A binder for this site has to cover an exposed aromatic ring while also suiting the polar and charged side chains around it. The surface, made of strands and loops, belongs to a META domain-containing protein from Lutimonas, and the sequence shown may be just one domain of it.

Target: MKYLLFVLTLALTTMNPDKEGSELMKEWKVIKIKGVEKLSSSPTIEFQKEDSKAGGFAGCNNYFSTYKLSGNTLSFGNTGSTRKMCPDMSVENAFLNLLPRIARYEIVKKELYLYDQTDEILITAISQ

Starting binder: HHMSPEDLEDMKDWFRSEMKEIKENGGDPEEQAEQMQFMRSWMKDYGTPEELEELEEELEEILQ

Co-folded model of the target and the binder:
């Protein structure tokens, strides 16, 4: 019993890459952005498996992009946005400027961490 | 899924600008096809079937 169950659970945990991607496929509310002390607005990120789409609210405008995903490696493609002007554009500018730097993700419980190539945390978000 | 008329036009303008850039940079057929599919995918979420078809025709004209 105990040894058999232990072996089975280890085998399941080593078969991963696609299962971690499935946890990513939901809507995330951004709670921290590198270089921004307070968020006057909360960007969102929704990952969709269909057509590898990623998009949401950037702080003022809606944005739309694509992603590439392999295991926990994650990168964003070209990003477009609507062109509305808001009194405070600082959150949106910071958020959108960091997207091209994202190289990896990790999910711990309900929190999503987005990292650059040096493992610096760029964005932290929570699932909705 | 709905977007204000102004926001939707901004999205369409972004697709027009990207396709013009692809054409000006040599018109790689694979890049053109990928950008067209990207446009279709997002327009399905925010546009009508008619708006998608019209934009598709506009992008085809840019590529000519």
């Amino acid at each position: 019993m105990k040894y058999l169950l232990f072996v089975l659970t280890l085998a399941l945990t080593t078969m991963n890459p696609d299962k971690e991607g499935s946890e990513l496929m939901k809507e995330w509310k951004v709670i921290k952005i590198k270089g921004v002390e307070k968020l006057s607005s909360s960007p969102t990120i929704e990952f969709q498996k269909e057509d590898s789409k990623a998009g949401g609210f950037a702080g003022c405008n809606n944005y739309f992009s694509t992603y590439k995903l392999s295991g926990n490696t994650l990168s964003f493609g070209n990003t477009g946005s609507t062109r509305k002007m808001c009194p405070d554009m600082s959150v949106e500018n910071a958020f959108l400027n960091l997207l091209p730097r994202i190289a990896r993700y990790e999910i711990v419980k309900k929190e999503l961490y987005l990292y650059d190539q040096t493992d610096e945390i760029l964005i932290t978000a929570i699932s909705q | 899924h709905h977007m204000s008329p102004e926001d939707l036009e901004d999205m369409k303008d972004w697709f027009r600008s990207e396709m013009k850039e692809i054409k000006e940079n040599g018109g790689d057929p694979e890049e053109q096809a990928e950008q067209m599919q990207f446009m279709r995918s997002w327009m399905k979420d925010y546009g009508t079937p008619e708006e998608l078809e019209e934009l598709e025709e506009e992008l085809e004209e840019i590529l000519q």

The 64-residue minibinder lays two helices across the target's Phe64, reaching toward the target's Thr82 and Arg83 on one side and Asp51 and Lys53 on the other. All structures and binding effects here are computed, not measured, and may be mistaken. Each candidate is compared with the baseline, the best design up to that point.

## Candidate 1: position 38

Binder Phe38, in helix 2, rests against the target's Phe64, Ser65 and Thr66. What does F38E do?

Prediction: A gain, and F38E enters the baseline. Glu38 touches only Thr66, and binder Trp42 loses its hydrogen bond to the target's Ser65 backbone. Fewer contacts do not explain an improvement, though a polar side chain may suit this hydroxyl-bearing edge.

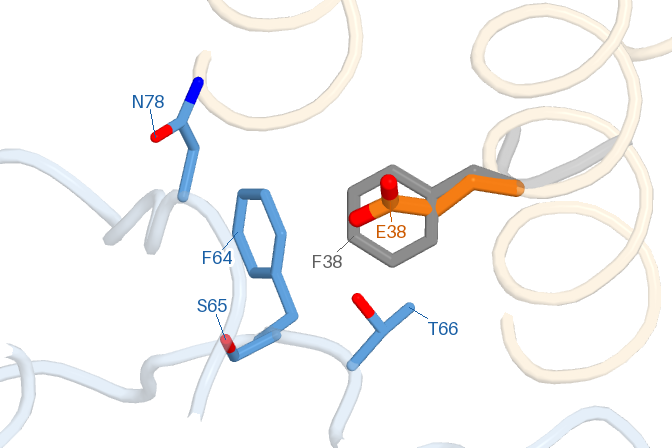
F38E beside target Phe64, Ser65 and Thr66, with the old side chain gray, the new one orange and target residues blue. Only one of the repeated predictions is pictured each time, with dashes for its possible hydrogen bonds; only those that persist from model to model count as bonds in the text.

## Candidate 2: position 41

Ser41, in helix 2, nestles against the target's Asp51 and Lys53 and hydrogen-bonds to both. How does S41Y fare?

Prediction: A large loss. The binder no longer settles into a reliable pose, probably because tyrosine is too bulky for so close an approach.

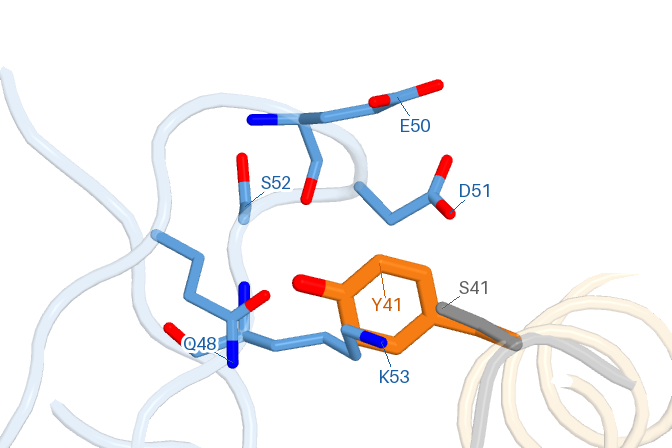
S41Y overlaid on the earlier pose, near target Asp51 and Lys53.

## Candidate 3: position 18

Glu18, in helix 1, hydrogen-bonds to the target's Asn78. What follows from E18D, which shortens the acid by one carbon?

Prediction: The swap is computed to be unfavorable. Asp18 keeps that bond, and binder His1 adds one to the target's Glu46, so the contacts leave the loss unexplained. Aspartate's weaker preference for helices might contribute.

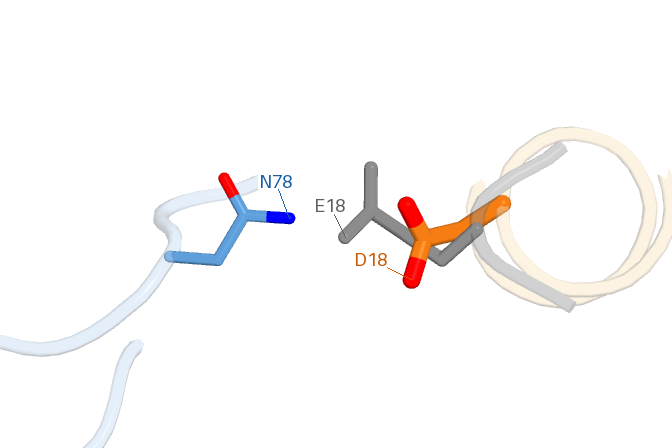
E18D next to target Asn78.

## Candidate 4: position 7

Asp7, in helix 1, touches the target's Thr82 and forms a salt bridge with its Lys84. What happens with D7Q?

Prediction: The loss is large, and no dependable pose emerges. Glutamine removes a negative charge near the target's basic Arg83 and Lys84, a plausible cause.

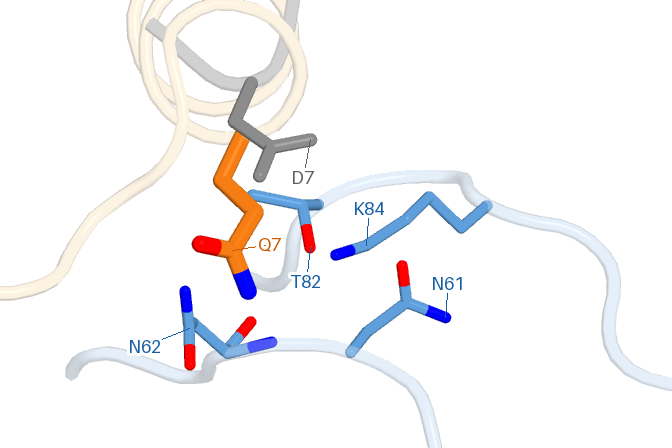
D7Q superimposed on the earlier pose, near target Thr82 and Lys84.

## Candidate 5: position 10

Asp10, in helix 1, lies against the target's Thr82 and Arg83 and hydrogen-bonds to the Arg83 backbone. What is the effect of D10Y?

Prediction: It is strongly unfavorable, leaving the binder's placement uncertain. A compact carboxylate can accept a backbone hydrogen bond at close range, which a large neutral ring probably cannot reproduce.

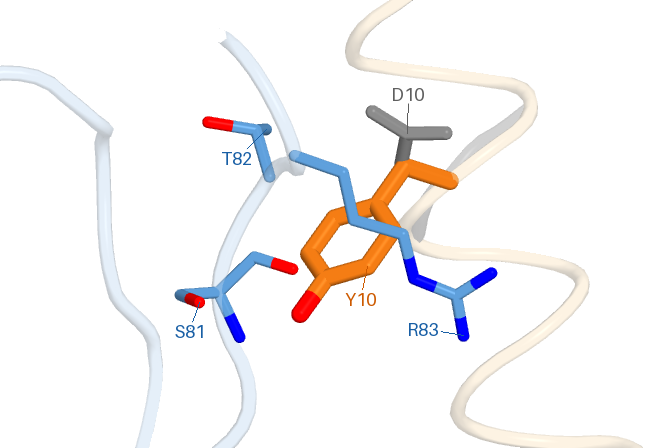
D10Y overlaid on the earlier pose, by target Ser81, Thr82 and Arg83.

## Candidate 6: position 3

Met3, in the binder's N-terminal loop, has no lasting contact with the target. What does M3W bring?

Prediction: This swap is computed to be favorable and joins the baseline. Trp3 lies across the target's Asn62, Phe64 and Thr82, and binder Trp42 regains its bond to the Ser65 backbone. The broad indole likely extends the buried surface by linking the central ring to the Thr82 loop.

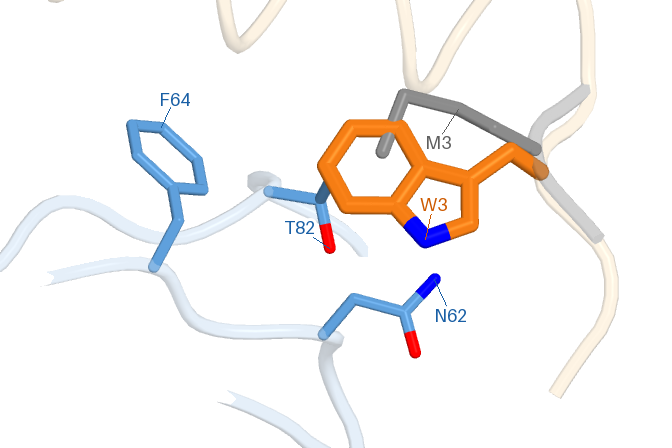
M3W with target Asn62, Phe64 and Thr82.

## Candidate 7: position 48

Binder Thr48 sits in a loop and makes no regular target contact. Does T48S matter?

Prediction: Essentially no change, so the baseline stands. Ser48 also stays clear of the target, as expected for a mild swap outside the interface. Binder Asp13 packs less against the target's Arg83, at no evident cost.

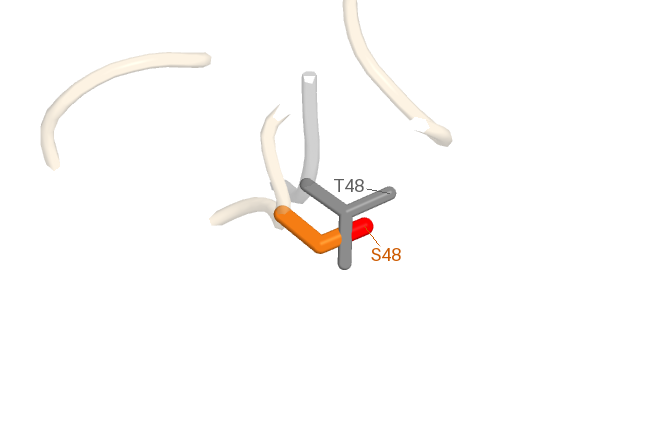
T48S, with no target residue near enough to draw.

## Candidate 8: position 41

Ser41 hydrogen-bonds to the target's Asp51 and Lys53. What if S41G removes its side chain?

Prediction: The effect is neutral, and serine stays. Gly41 only grazes those residues, and binder Glu18 loses its bond to the target's Asn78. Meanwhile binder Trp42 meets the target's Gly55, and binder Lys44 pairs with Asp51. Small size seems to matter more here than the hydroxyl.

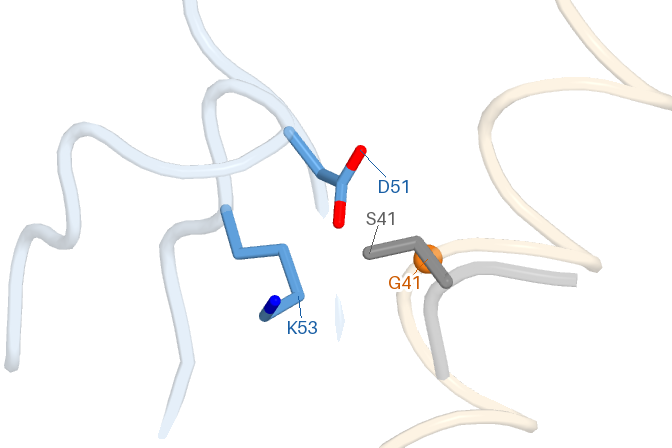
S41G beside target Asp51 and Lys53.

## Candidate 9: positions 7, 10, 13 and 45

Binder Asp7 touches the target's Thr82, Asp10 and Asp13 form salt bridges with its Arg83, and Asp45 forms one with its Lys53. How does D7E+D10E+D13R+D45T compare?

Prediction: A large loss, with no trustworthy pose. Arg13 could repel Arg83, Thr45 cannot form a salt bridge, and Glu10 may be too long for the backbone bond. No single swap can be assigned the blame.

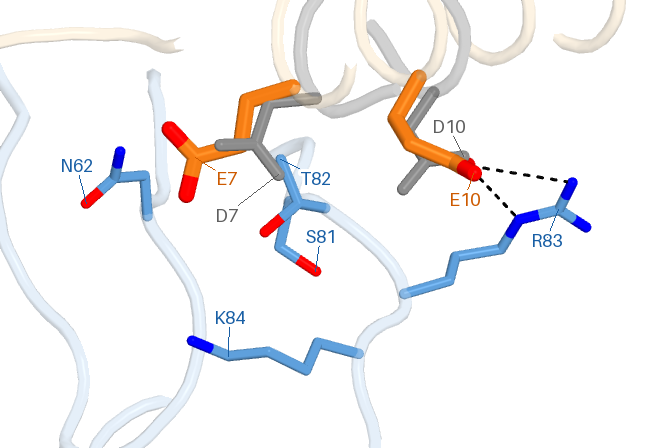
D7E and D10E near target Thr82, Arg83 and Lys84.

## Candidate 10: position 18

Glu18 is hydrogen-bonded to the target's Asn78. What comes of reversing its charge with E18R?

Prediction: The candidate is level with the baseline and is set aside. Arg18 hardly reaches Asn78, suggesting that the bond is dispensable. Arginine and glutamate both suit helices better than aspartate, which may account for the pattern at this position.

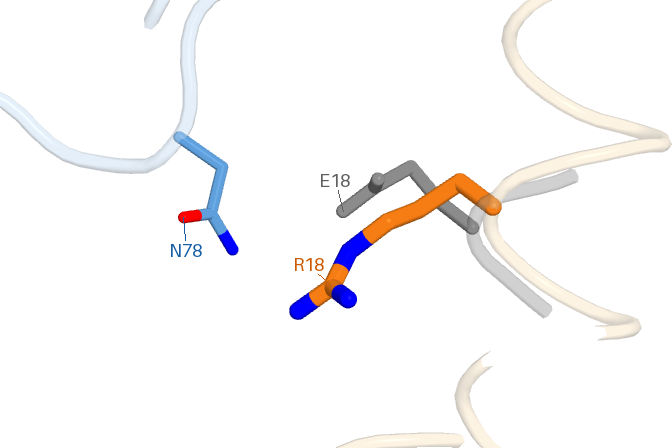
E18R near target Asn78.

## Candidate 11: position 11

Met11, in helix 1, presses against the target's Phe64. What does M11K do?

Prediction: It is computed to be highly unfavorable, and the pose becomes uncertain. Lysine is similarly long and flexible, but burying its charge in this nonpolar contact would likely be costly.

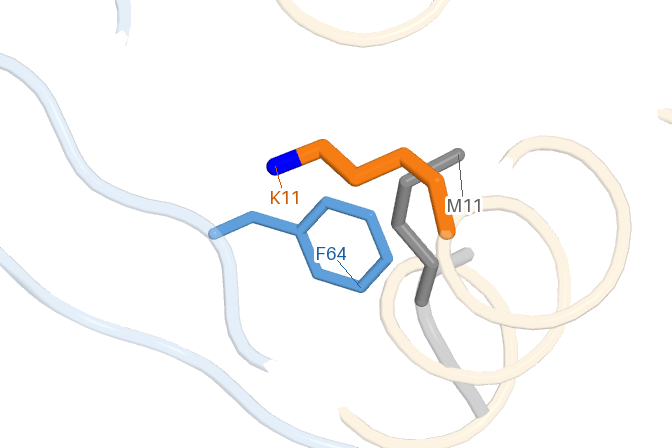
M11K beside target Phe64.

## Candidate 12: position 1

His1, at the binder's tip, touches the target's Phe57. How does H1L fare?

Prediction: Neither a gain nor a loss, and histidine remains. Leu1 rests on the target's Gly56 and Asn62 instead. A mobile chain end can probably trade one shallow contact for another.

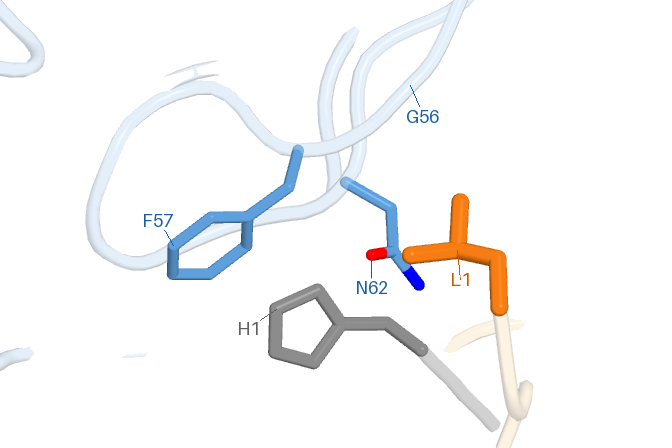
H1L among target Gly56, Phe57 and Asn62.

## Candidate 13: position 3

Binder Trp3 spans the target's Asn62, Phe64 and Thr82. What happens when W3F puts a smaller ring there?

Prediction: A large loss results. Phe3 keeps Asn62 and Phe64 but no longer touches Thr82. Aromatic character alone appears insufficient, and the indole's reach to that loop may be what counts.

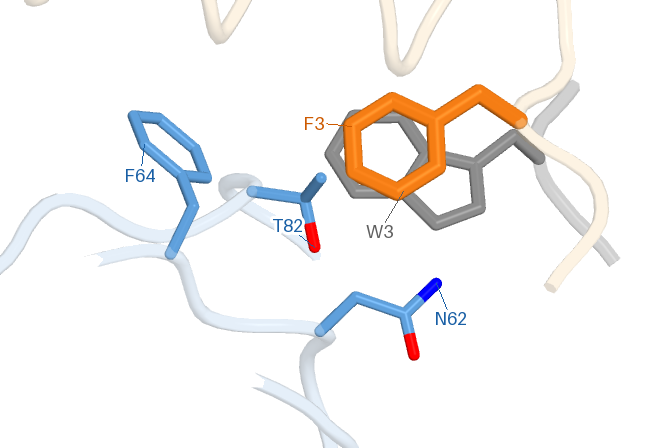
W3F with target Asn62, Phe64 and Thr82.

## Candidate 14: position 7

In the current baseline, Asp7 rests against the target's Thr82. What is the result of D7I?

Prediction: The swap is sharply unfavorable, with no well-defined pose. Isoleucine could in principle pack against threonine, but like glutamine it lacks the charge that may draw this helix toward the basic loop.

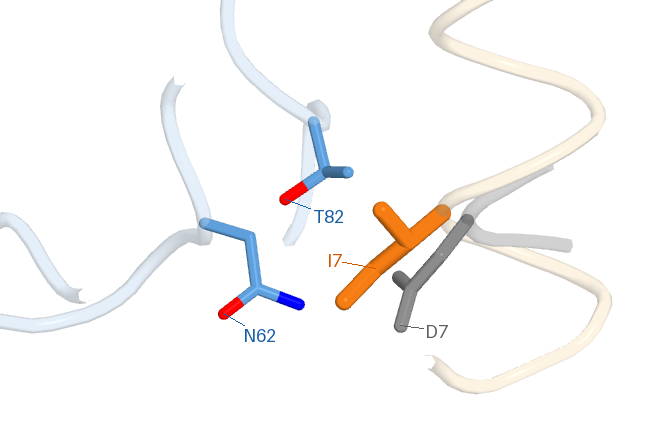
D7I placed on the earlier pose, near target Asn62 and Thr82.

## Candidate 15: position 1

His1 lies against the target's Phe57. What does H1M change?

Prediction: There is no appreciable difference, so it is not adopted. Met1 contacts the target's Gly55 and Gly56, while binder Trp42 loses its bond to the Ser65 backbone. The tip again seems to have no strong preference.

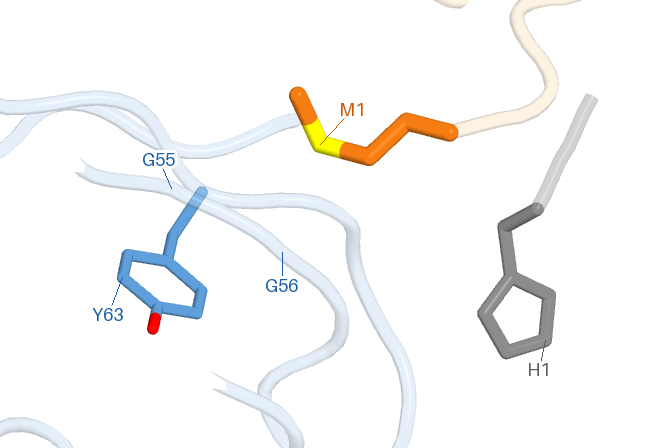
H1M near target Gly55, Gly56 and Tyr63, with the old binder laid onto the new pose.

## Candidate 16: position 7

Asp7 touches the target's Thr82. What does D7N, an amide of nearly the same shape, do?

Prediction: The loss is large, and the binder has no convincing placement. With size nearly constant, this is the clearest hint that negative charge matters here, even when no direct salt bridge shows.

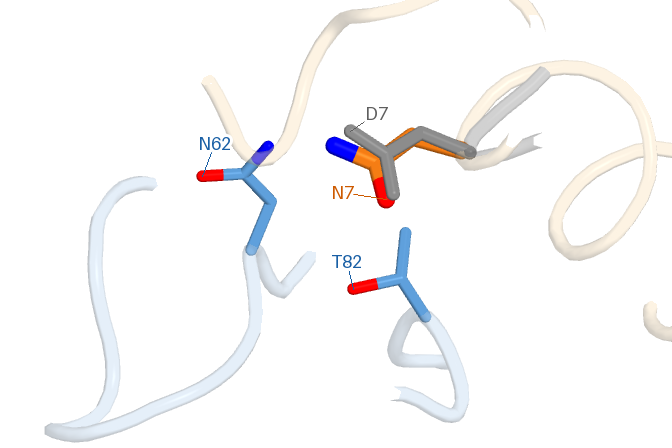
D7N overlaid on the earlier pose, beside target Asn62 and Thr82.

## Candidate 17: position 13

Asp13, in helix 1, leans on the target's Arg83 and forms a salt bridge with it. How does D13E compare?

Prediction: It comes out even, and aspartate is kept. Glu13 makes only faint contact with Arg83. The precise pairing seems optional, perhaps because the charge persists and binder Asp10 also engages that arginine.

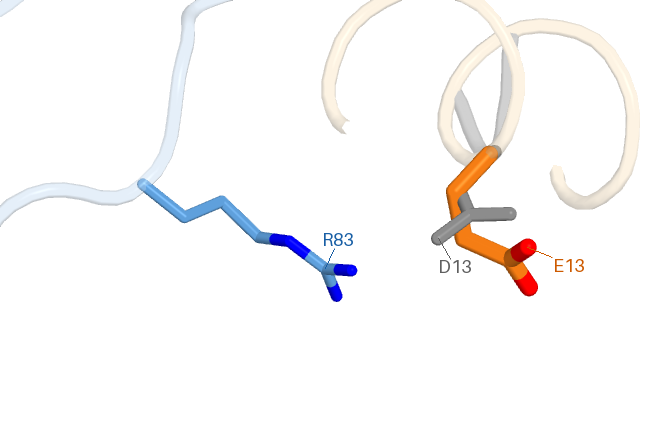
D13E beside target Arg83.

## Candidate 18: positions 1, 14, 15 and 41

Binder His1 touches the target's Phe57, and Ser41 bonds to its Asp51 and Lys53. In helix 1, Trp14 covers the target's Phe64, Asn78, Thr79 and Gly80, while Phe15 also meets Phe64. What does H1N+W14F+F15Y+S41A do?

Prediction: No net change, and the baseline holds. Asn1 loses steady contact, Phe14 and Tyr15 keep their predecessors' partners, and Ala41 retains the packing and a backbone bond to Lys53. Binder Glu34 pairs with the target's Lys68, Glu38 bonds to its Thr66, and Glu18 packs against its Asn78, while Asp13 packs less on its Arg83. The swaps may each be mild, or they may offset one another.

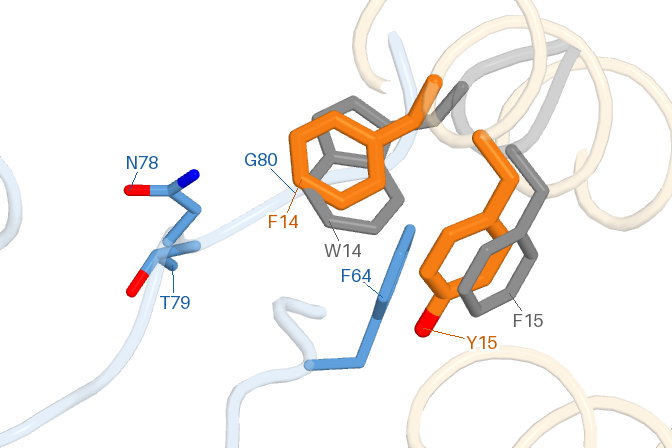
W14F and F15Y by target Phe64, Asn78, Thr79 and Gly80.

## Candidate 19: positions 7, 14, 15 and 41

Binder Asp7 touches the target's Thr82, Trp14 and Phe15 meet its Phe64, and Ser41 bonds to its Asp51 and Lys53. What does D7E+W14F+F15Y+S41G do?

Prediction: A gain, and all four swaps are carried forward. Glu7 keeps the charge and the Thr82 contact, both rings keep their partners, and Gly41 bonds to Lys53 through its backbone. Binder Glu34, Glu38 and Trp42 add contacts with the target's Lys68, Thr66 and Gly55, respectively. Helix 2 may sit more snugly, but no swap can be credited alone: S41G was neutral by itself, and the ring swaps also appeared in a neutral candidate.

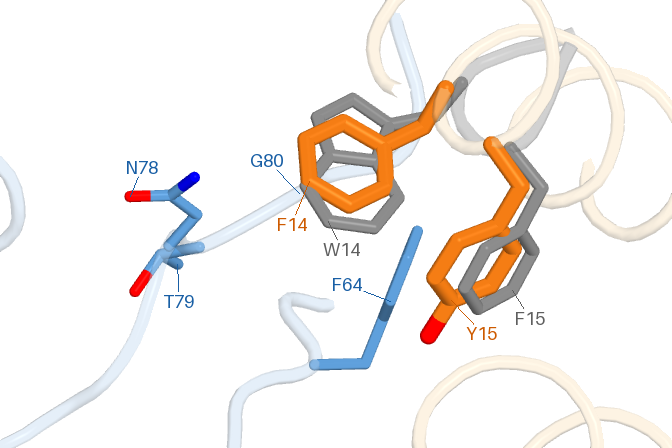
W14F and F15Y with target Phe64, Asn78, Thr79 and Gly80.

## What the predictions favor

Candidate 19 is the best design overall. It carries M3W+D7E+W14F+F15Y+F38E+S41G and shows a large predicted gain over the start, with a confidently modelled interface.

Final binder: HHWSPEELEDMKDFYRSEMKEIKENGGDPEEQAEQMQEMRGWMKDYGTPEELEELEEELEEILQ

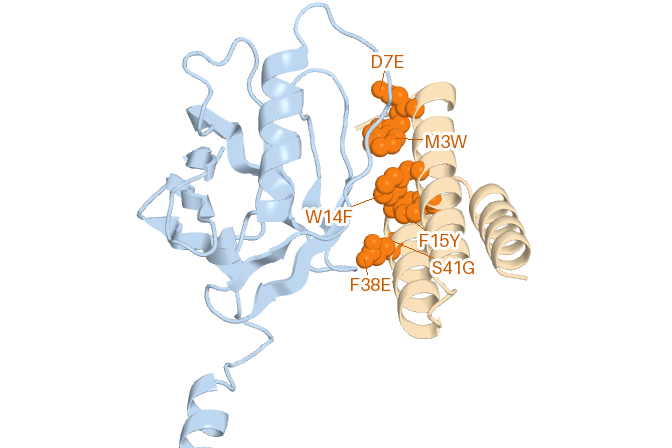
The final complex, with the target pale blue, the binder pale orange and side chains that differ from the start as orange spheres.

At the center, the predictions favor nonpolar cover for the target's Phe64, supplied by binder Trp3, Met11, aromatic rings at 14 and 15, and Trp42. Position 3 prefers tryptophan, which also reaches the target's Thr82. Trp42 extends to the target's Lys53, Ala54 and Gly55, although it was never varied.

Around that center, the models favor acids. Binder position 7 accepts aspartate or, in the final combination, glutamate, while Asp10 and Asp13 engage the target's Arg83. Glutamate is preferred to phenylalanine at 38, beside the target's Thr66. Binder Glu34, Lys44 and Asp45 complete the rim with salt bridges to the target's Lys68, Glu50 and Asp51, and Lys53, respectively, though none was tested alone. Position 41 suits a small residue, and positions 1 and 48 tolerate the swaps tried.

The changes to avoid, by these predictions, are a neutral residue at 7, a bulky ring at 10 or 41, a positive charge at 11, a smaller ring at 3 and aspartate at 18.